# Reviewing nanobody edits against serine acetyltransferase

The surface covered by the nanobody in this review was a patch of strands and adjoining loops in the C-terminal half of a serine acetyltransferase sequence from the Terrabacteria group.

Target sequence: MIKYFRSIKQRDPAARHFLQILLVYPGVHIMIFYRIARIFYILKLKLIAQIIMYIGRMITKIEIHPGARIGKRLFIDHGAGVVIGETAIIGDDVTIYHGVTLGGVGESRCKRHPTIGNNVIIGAGAKVLGNIVIGNNVKIGANAVVLNDVPDNTTVVGIPAKPINKNV

Starting nanobody: QVQLQESGGGLVQAGGSLRLSCAASGSILIILYTGWYRQAPGKQRELLASITVNGNIKYADSVKDRFTISRDNAKNTVYLQINSLKPEDTAVYYCNSEFLTSSGRLEDYWGQGTQVTVSS

A model of the two together, with the target as the first chain:
């Protein structure tokens, strides 16, 4: 809990103290709902888990399926319109801005959502779609549409998303 | 508005072949997925074959080696070649596609279906 709040304070220049983060950050609220709903989901009480996440979505306008596997210190900034699908896997220290979709492609009974590595930043409005792998330390530009795997330490932008040609 | 239209169904003798088409029209930016399904009377809708934007193809065990899915991106059309047809293949065949529209929305549509009837 304390490490999570410290990571948000470091990542969001508008965050000034822990009480502000706890009370008025919808990304914190939805993560609390998700961690509770996840317990019921693992216990096979899926309707209870769905009700919890329904309430969380009404309050925050952030949609996270309780089947998603989310690592430590996920920060969802502003958050409105974020969707995280059932088979998404998210590593540690990921930042997601508003309007981001981690969306599924294909038949509903399989792994069909992205796997996101550690220390990834996903810009506002980006769509990361299908059973693809996003490596560690990746940056995804705002409104990018990511349809293919992205190697570690890469920045991608555009529709469809492509690596930025960095001057080496 | 996006629409899906199946075509290519009809009556065919056992052992024959048909080529089904699923044509998408409207404000489409990217087709993410197309699946071919069938539903015989009194039975559940069954997934037969699918193709993703990345070119990943899957077949149901019941139809692999007889059915082939392919895609023409220039025409926004996905085909299902159905060979060595048996009377058990008689059903309404549907396509389902997932799209990213030109307005940036993710949408999922079903076609109206095309009847395939295999006589013995």
């Amino acid at each position: 809990m304390i490490k999570y709040f410290r990571s948000i304070k470091q990542r969001d220049p508008a965050a000034r103290h822990f009480l502000q983060i706890l009370l008025v950050y919808p990304g914190v609220h939805i993560m609390i709902f998700y961690r509770i709903a996840r317990i019921f989901y693992i216990l096979k009480l899926k309707l209870i888990a769905q009700i919890i996440m329904y309430i969380g979505r009404m309050i925050t306008k952030i949609e996270i399926h309780p089947g998603a596997r989310i690592g430590k210190r996920l920060f969802i900034d502003h958050g409105a319109g974020v969707v995280i699908g059932e088979t998404a896997i998210i590593g540690d220290d990921v930042t997601i801005y508003h309007g981001v979709t981690l969306g599924g492609v294909g038949e509903s009974r399989c792994k069909r959502h992205p796997t996101i590595g550690n220390n990834v930043i996903i810009g506002a409005g980006a769509k990361v779609l299908g059973n693809i792998v996003i490596g560690n330390n990746v940056k995804i530009g705002a409104n990018a549409v990511v349809l293919n795997d992205v190697p570690d330490n890469t920045t991608v932008v555009g529709i469809p998303a492509k690596p930025i040609n960095k001057n080496v | 508005q996006v629409q899906l239209q199946e075509s290519g169904g009809g009556l065919v003798q056992a052992g024959g072949s048909l080529r089904l088409s699923c044509a998408a029209s409207g404000s489409i930016l990217i087709i993410l997925y197309t699946g071919w399904y069938r539903q015989a009377p009194g039975k559940q809708r069954e997934l037969l074959a699918s193709i993703t934007v990345n070119g990943n193809i899957k077949y149901a065990d019941s139809v692999k080696d007889r059915f082939t899915i392919s895609r023409d991106n220039a025409k926004n059309t996905v085909y299902l070649q159905i060979n060595s047809l048996k009377p058990e293949d008689t059903a309404v065949y549907y396509c389902n596609s997932e799209f990213l529209t030109s307005s940036g929305r993710l949408e999922d549509y079903w076609g109206q279906g095309t009847q395939v009837t295999v006589s013995s």

All structures and outcomes came from comparing computed models, and none was measured. Numbering is sequential along each chain and follows no antibody scheme. Each candidate was made from the best design so far and judged against it.

## Y33I+E98M

The first candidate replaced Y33 in the binder's CDR1 and E98 in its CDR3 with aliphatic side chains. Neither had identifiable partners, because the starting design could not be placed reliably on the target. The calculation disfavored the pair. Placement remained uncertain, so contacts offered no explanation, and the starting design was retained.

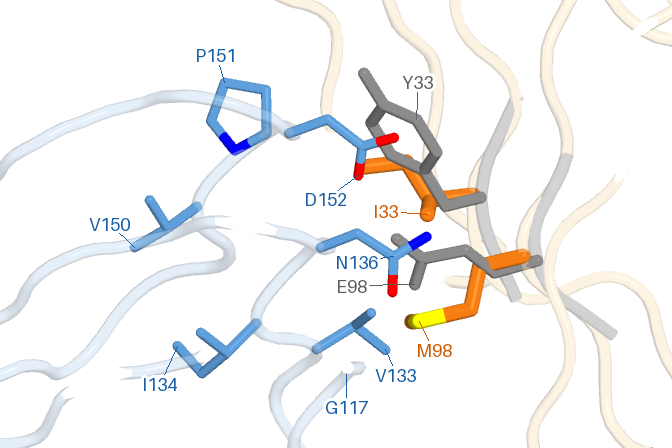
Y33I+E98M near target V133, I134 and V150, with the old binder laid onto the new pose, old side chains in gray, new ones in orange and target residues in blue. Only one of the repeated predictions is pictured each time, with dashes for its possible hydrogen bonds; the text goes by what most predictions agree on, which may be fewer bonds.

## I30F

Binder I30 in CDR1, likewise without assignable contacts, became phenylalanine. This candidate was predicted to bind far more tightly, and the edit was carried forward. The nanobody now had a defined position, with F30 against target V145, L147, I159 and P160. The larger, flatter ring probably covered this hydrophobic patch better than a branched isoleucine could.

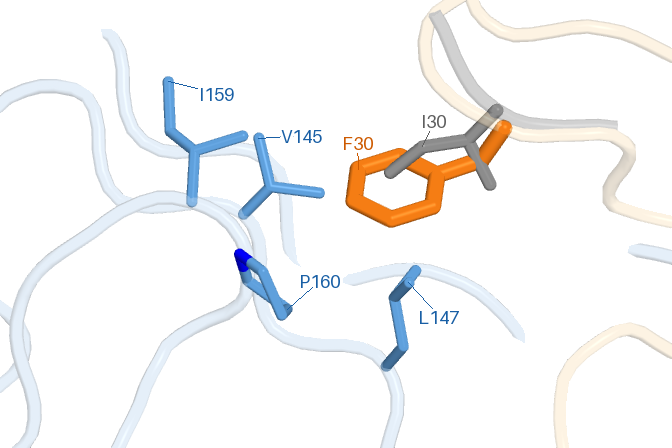
I30F with target V145, L147, I159 and P160.

## L32F+Y33L

These CDR1 edits added a ring at position 32 and removed one at 33. Binder L32 had rested on target V105 and L129, while Y33 lay against target V105 and G106 and hydrogen-bonded to E107. The pair was strongly disfavored by the calculation, and no reliable placement remained. Crowding at 32 or loss of the tyrosine's contacts could have been responsible.

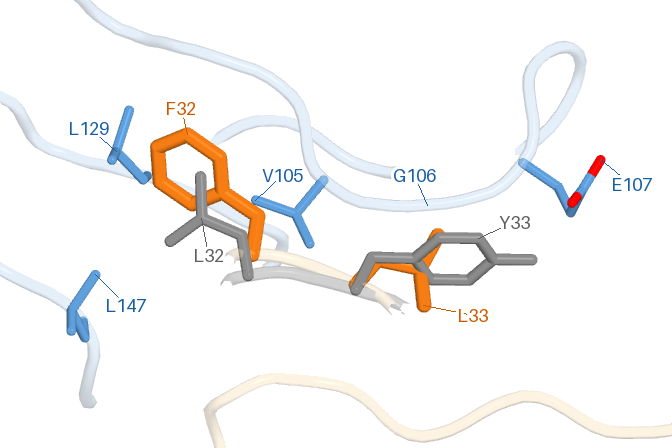
L32F+Y33L laid onto the earlier design's pose, beside target V105, G106, E107 and L129.

## Y33R+T52V

Arginine replaced binder Y33, which contacted target V105, G106 and E107, and valine replaced T52 in CDR2, which had no consistent partner. Predicted binding weakened. R33 kept only the contact with target G106, and V52 merely grazed target V105. That small gain may not have repaid the lost tyrosine contacts, although the two effects were not separated.

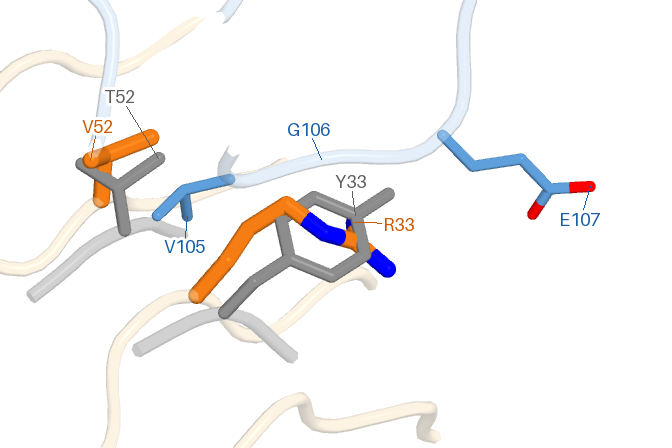
Y33R+T52V with target V105, G106 and E107.

## E98Q

Binder E98 in CDR3, hydrogen-bonded to the backbone of target G106, was exchanged for its neutral amide counterpart. The calculation favored the edit, and it joined I30F in the best design so far. Q98 kept the backbone bond, and binder S50 in CDR2 gained a hydrogen bond to target E107. Removing a negative charge probably eased the approach to a loop carrying its own glutamate.

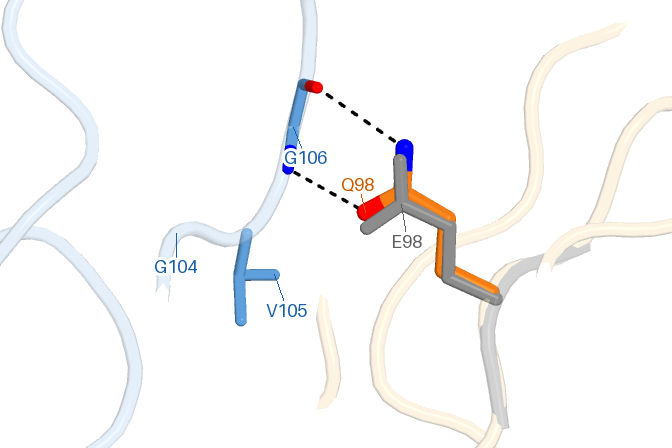
E98Q with target G104, V105 and G106.

## Y33N+G104W

Binder Y33, now lying against target G106 and E107 and hydrogen-bonded to the latter, became asparagine. The binder's G104 in CDR3, which only brushed target K127, became tryptophan. The candidate was predicted to bind much more weakly and could not be positioned with confidence. The missing tyrosine ring, the bulky indole or both may have spoiled the fit.

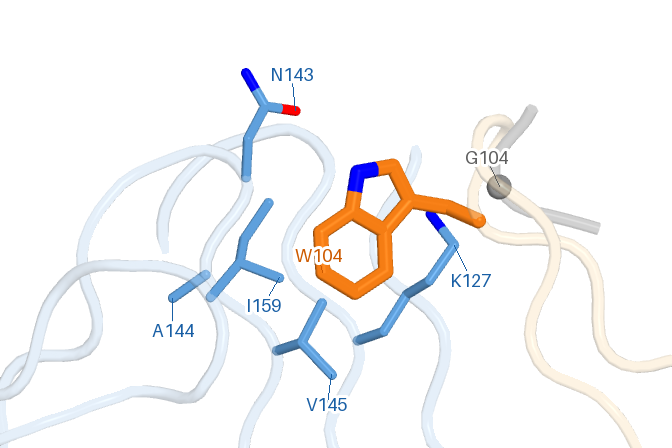
G104W laid onto the earlier design's pose, near target K127, N143 and V145.

## Q98M

Methionine replaced binder Q98, removing the amide that bonded to the backbone of target G106. This edit was disfavored by the calculation. M98 leaned on target V105 instead, and binder Y33 gained contact with that valine while losing its hydrogen bond to target E107. Nonpolar contact seemed a poor substitute for hydrogen bonding along this loop.

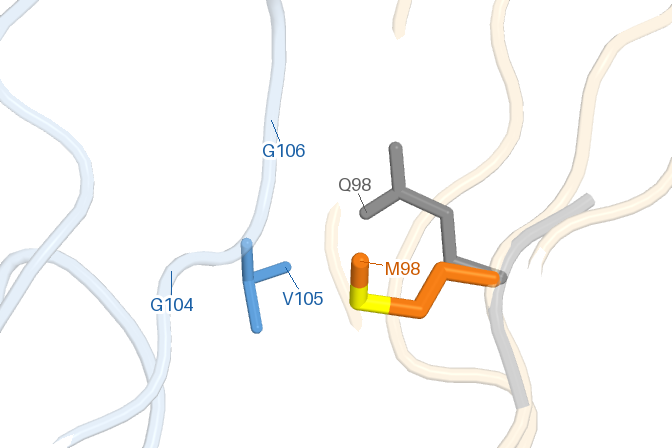
Q98M with target G104, V105 and G106.

## L106Q

Binder L106 in CDR3, which sat against target L129, became glutamine. Predicted binding was essentially unchanged, and leucine stayed. Q106 preserved the contact and added a hydrogen bond to the backbone of target G104. Binder Q98 and L100 gained packing, but S50 lost its bond to target E107, so gains and losses may have cancelled.

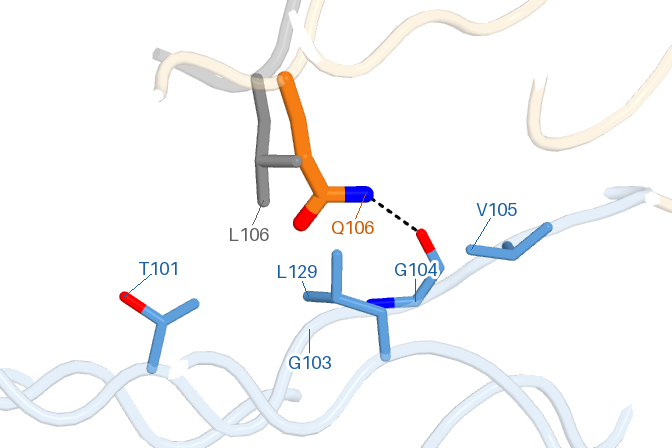
L106Q with target G104, V105 and L129.

## L29A

Binder L29 in CDR1, which touched target I159, was trimmed to alanine. The calculation showed no clear preference, and the edit was not kept. A29 had no lasting target contact, while binder Q98 gained packing against target G106. The leucine's contact therefore appeared dispensable.

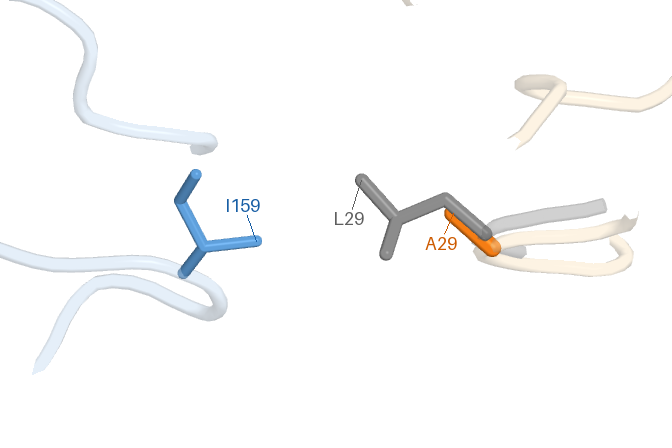
L29A with target I159.

## L29F+L100D

Binder L29, beside target I159, became phenylalanine, and L100 in CDR3, which lay on target K127 and V145, became aspartate. Much weaker binding was predicted, with no dependable pose. A carboxylate could have been costly to bury against valine even with a lysine nearby, but the ring at 29 might also have fitted badly.

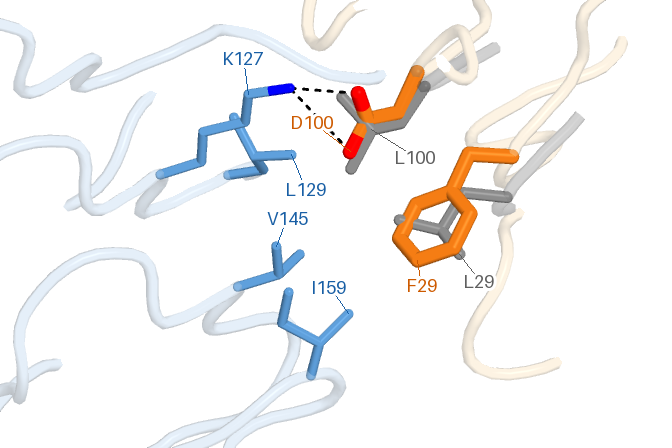
L29F+L100D with target K127, L129, V145 and I159.

## Y33R

Arginine was tried alone in place of binder Y33, which contacted target G106 and E107. The calculation disfavored it. R33 still touched G106 and formed a salt bridge with E107, but no longer packed against that glutamate. Binder Y37 replaced S50 as a hydrogen-bond partner of E107, binder Q98 switched its backbone bond from target G106 to G104, and binder L100 left target K127. The charge pair apparently did not make up for the lost ring and these rearrangements.

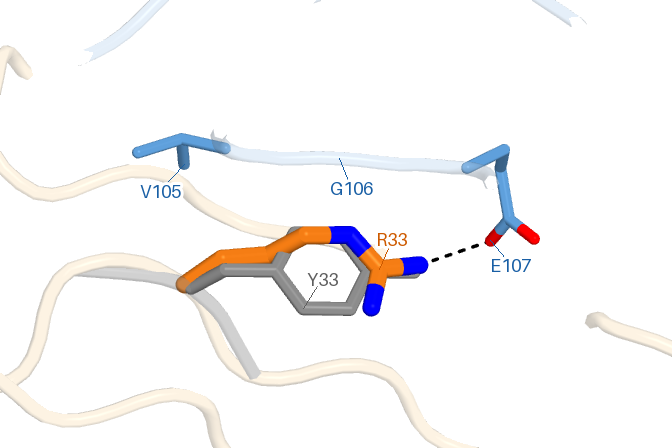
Y33R with target V105, G106 and E107.

## N54Y

Binder N54 in CDR2, hydrogen-bonded to the backbone of target L147, became tyrosine. The candidate was predicted to bind more weakly. Y54 bonded to the backbone of target L129 and G130 and lay against G130, I132 and L147, yet binder Y33 and S50 both lost their bonds to target E107. Accommodating the ring may have cost more at that glutamate than it gained locally.

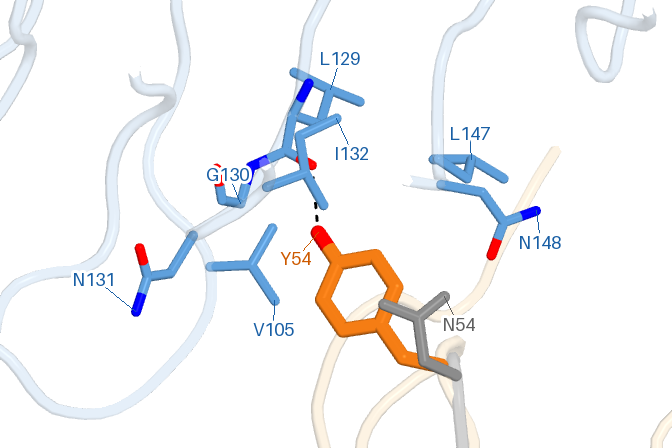
N54Y with target L129, G130, I132 and L147.

## Y33N

Asparagine alone replaced binder Y33 at its contact with target G106 and E107. Weaker binding was predicted. N33 retained the G106 contact and the E107 hydrogen bond, but not the packing against E107. Binder Q98 gained a backbone bond to target G104, while binder L29 and L100 lost target I159 and K127, respectively.

As with arginine, a polar interaction seemed insufficient without the ring. The setback was smaller than for Y33N+G104W, suggesting that tryptophan had added to the harm there.

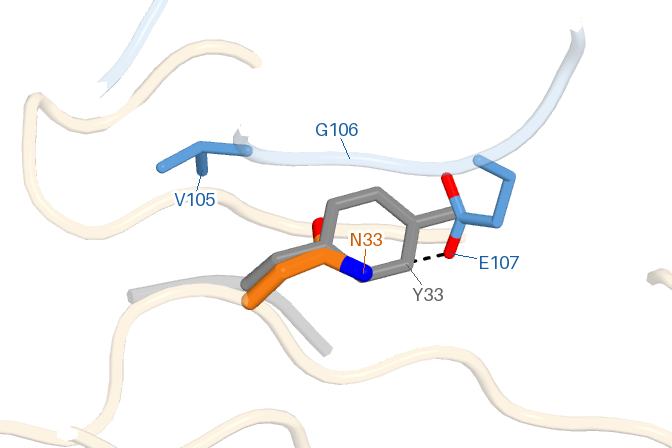
Y33N with target V105, G106 and E107.

## L106Y

Tyrosine replaced binder L106, the CDR3 partner of target L129. The edit was disfavored by the calculation. Y106 touched target G104 and bonded to its backbone, but gave up L129. Glutamine had made a similar bond while keeping L129 and carried no penalty, so the lost hydrophobic contact was a plausible cause.

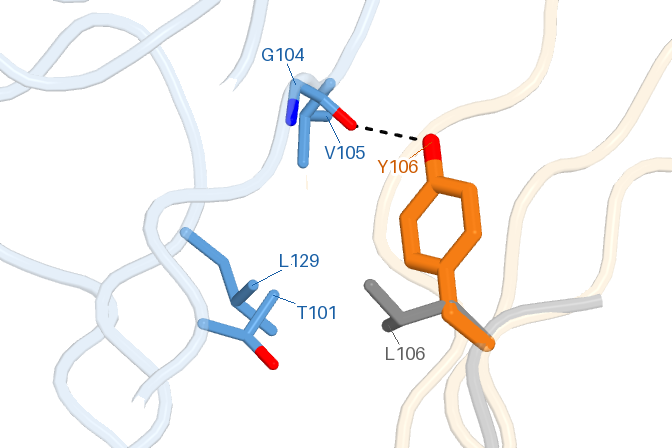
L106Y with target T101, G104, V105 and L129.

## K58R+G104M

Binder K58 in CDR2 became arginine, and binder G104 in CDR3 became methionine. The old residues had only skimmed target E107 and K127, respectively. Tighter binding was predicted, and both edits were carried forward with I30F and E98Q.

R58 formed a salt bridge with target E107, and M104 settled against target K127 and V145 as binder L100 relinquished that lysine. Arginine's reach and methionine's flexible nonpolar chain could each have helped, but neither edit was tested alone.

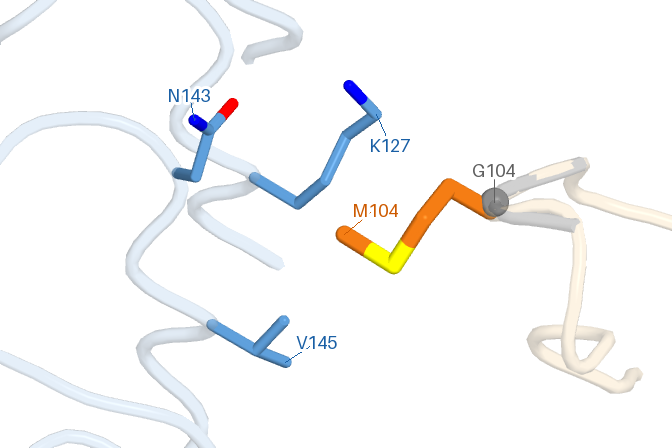
G104M with target K127, N143 and V145.

## L32R

Binder L32, seated on target V105 and L129, became arginine. The calculation strongly disfavored this candidate and yielded no trustworthy placement. A long, charged side chain was probably hard to accommodate against two hydrophobic residues.

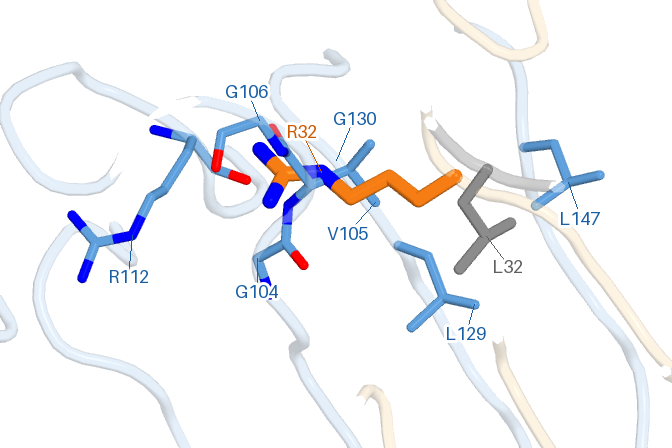
L32R laid onto the earlier design's pose, near target V105, R112, L129 and L147.

## L32M+Q98Y

Methionine replaced binder L32 at target V105 and L129, and tyrosine replaced binder Q98 at the backbone of target G106. The pair was predicted to bind far more weakly.

M32 kept both partners and added target L147, while Y98 kept the backbone bond and lay against target V105 and G106. Binder N54 also gained a bond to target N148. However, binder Y33 traded its hold on target E107 for contact with V105, and binder S50 lost its E107 bond. Disruption around that glutamate may have outweighed the additions, though neither edit could be singled out.

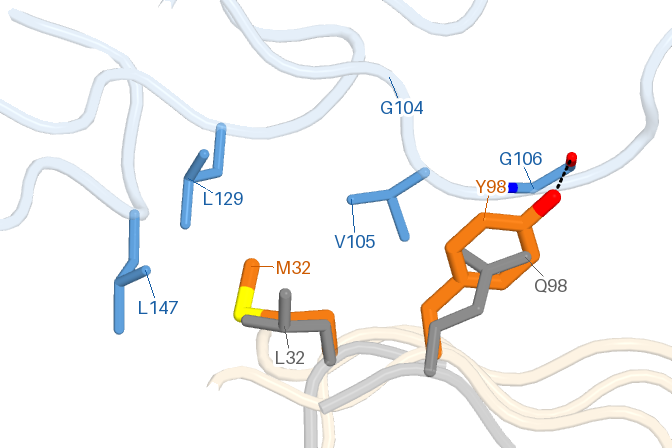
L32M+Q98Y with target V105, G106, L129 and L147.

## Q98L+M104G

Binder Q98, bonded to the backbone of target G106, became leucine, while M104, resting on target K127 and V145, reverted to glycine. The calculation disfavored the pair by a wide margin, and the pose became uncertain. Removing an amide and a packing side chain together probably deprived CDR3 of support at both sites.

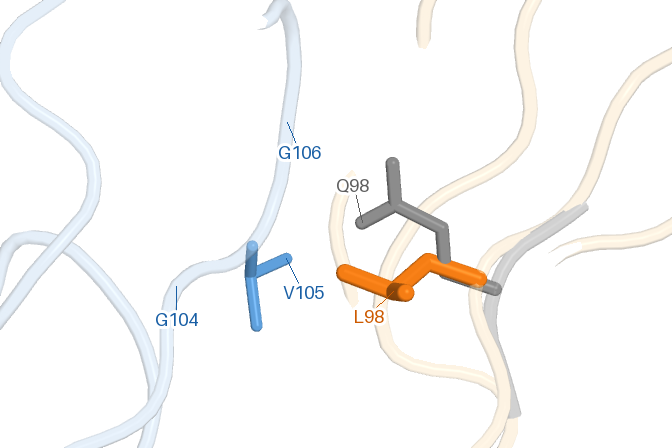
Q98L laid onto the earlier design's pose, beside target G104, V105 and G106.

## The best design: I30F+K58R+E98Q+G104M

The overall best design was predicted to bind far more tightly than the starting nanobody, and its interface was modelled with moderate confidence.

Final sequence: QVQLQESGGGLVQAGGSLRLSCAASGSILFILYTGWYRQAPGKQRELLASITVNGNIRYADSVKDRFTISRDNAKNTVYLQINSLKPEDTAVYYCNSQFLTSSMRLEDYWGQGTQVTVSS

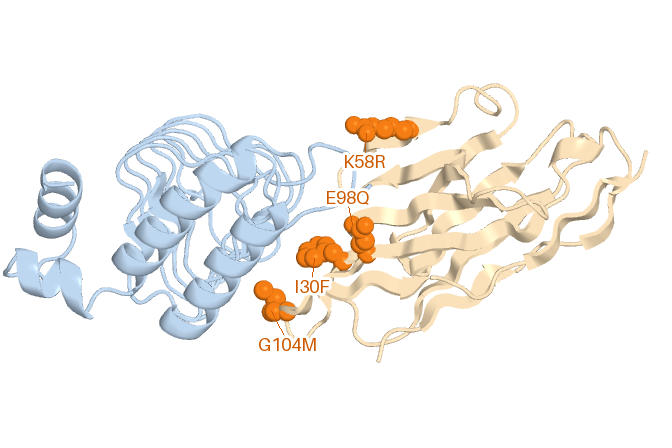
The whole final complex, with the target in pale blue, the binder in pale orange and the I30F+K58R+E98Q+G104M side chains as orange spheres.

## What this target wants from a binder

The predictions favored hydrophobic cover over the strands and their neighbouring residues. Binder F30, on target V145, L147, I159 and P160, gave the largest gain, and leucine was preferred at binder 32 against target V105 and L129. Binder V53, L100, M104 and L106 completed this cover over target K127, L129, V145 and L147.

At the target loop containing G106 and E107, the predictions favored polar partners. These were a neutral amide at binder 98 for the backbone, and binder Y33, S50 and R58 around the glutamate, with framework L47 packed alongside. The evidence for R58 and M104 applied to them as a pair.

Alanine at binder 29 and glutamine at 106 were tolerated. The predictions argued against arginine at 32, replacing the tyrosine at 33, an acidic or purely nonpolar side chain at 98, and tyrosine at 54 or 106. They also gave no reward for extra contacts gained at the expense of hydrogen bonds to target E107.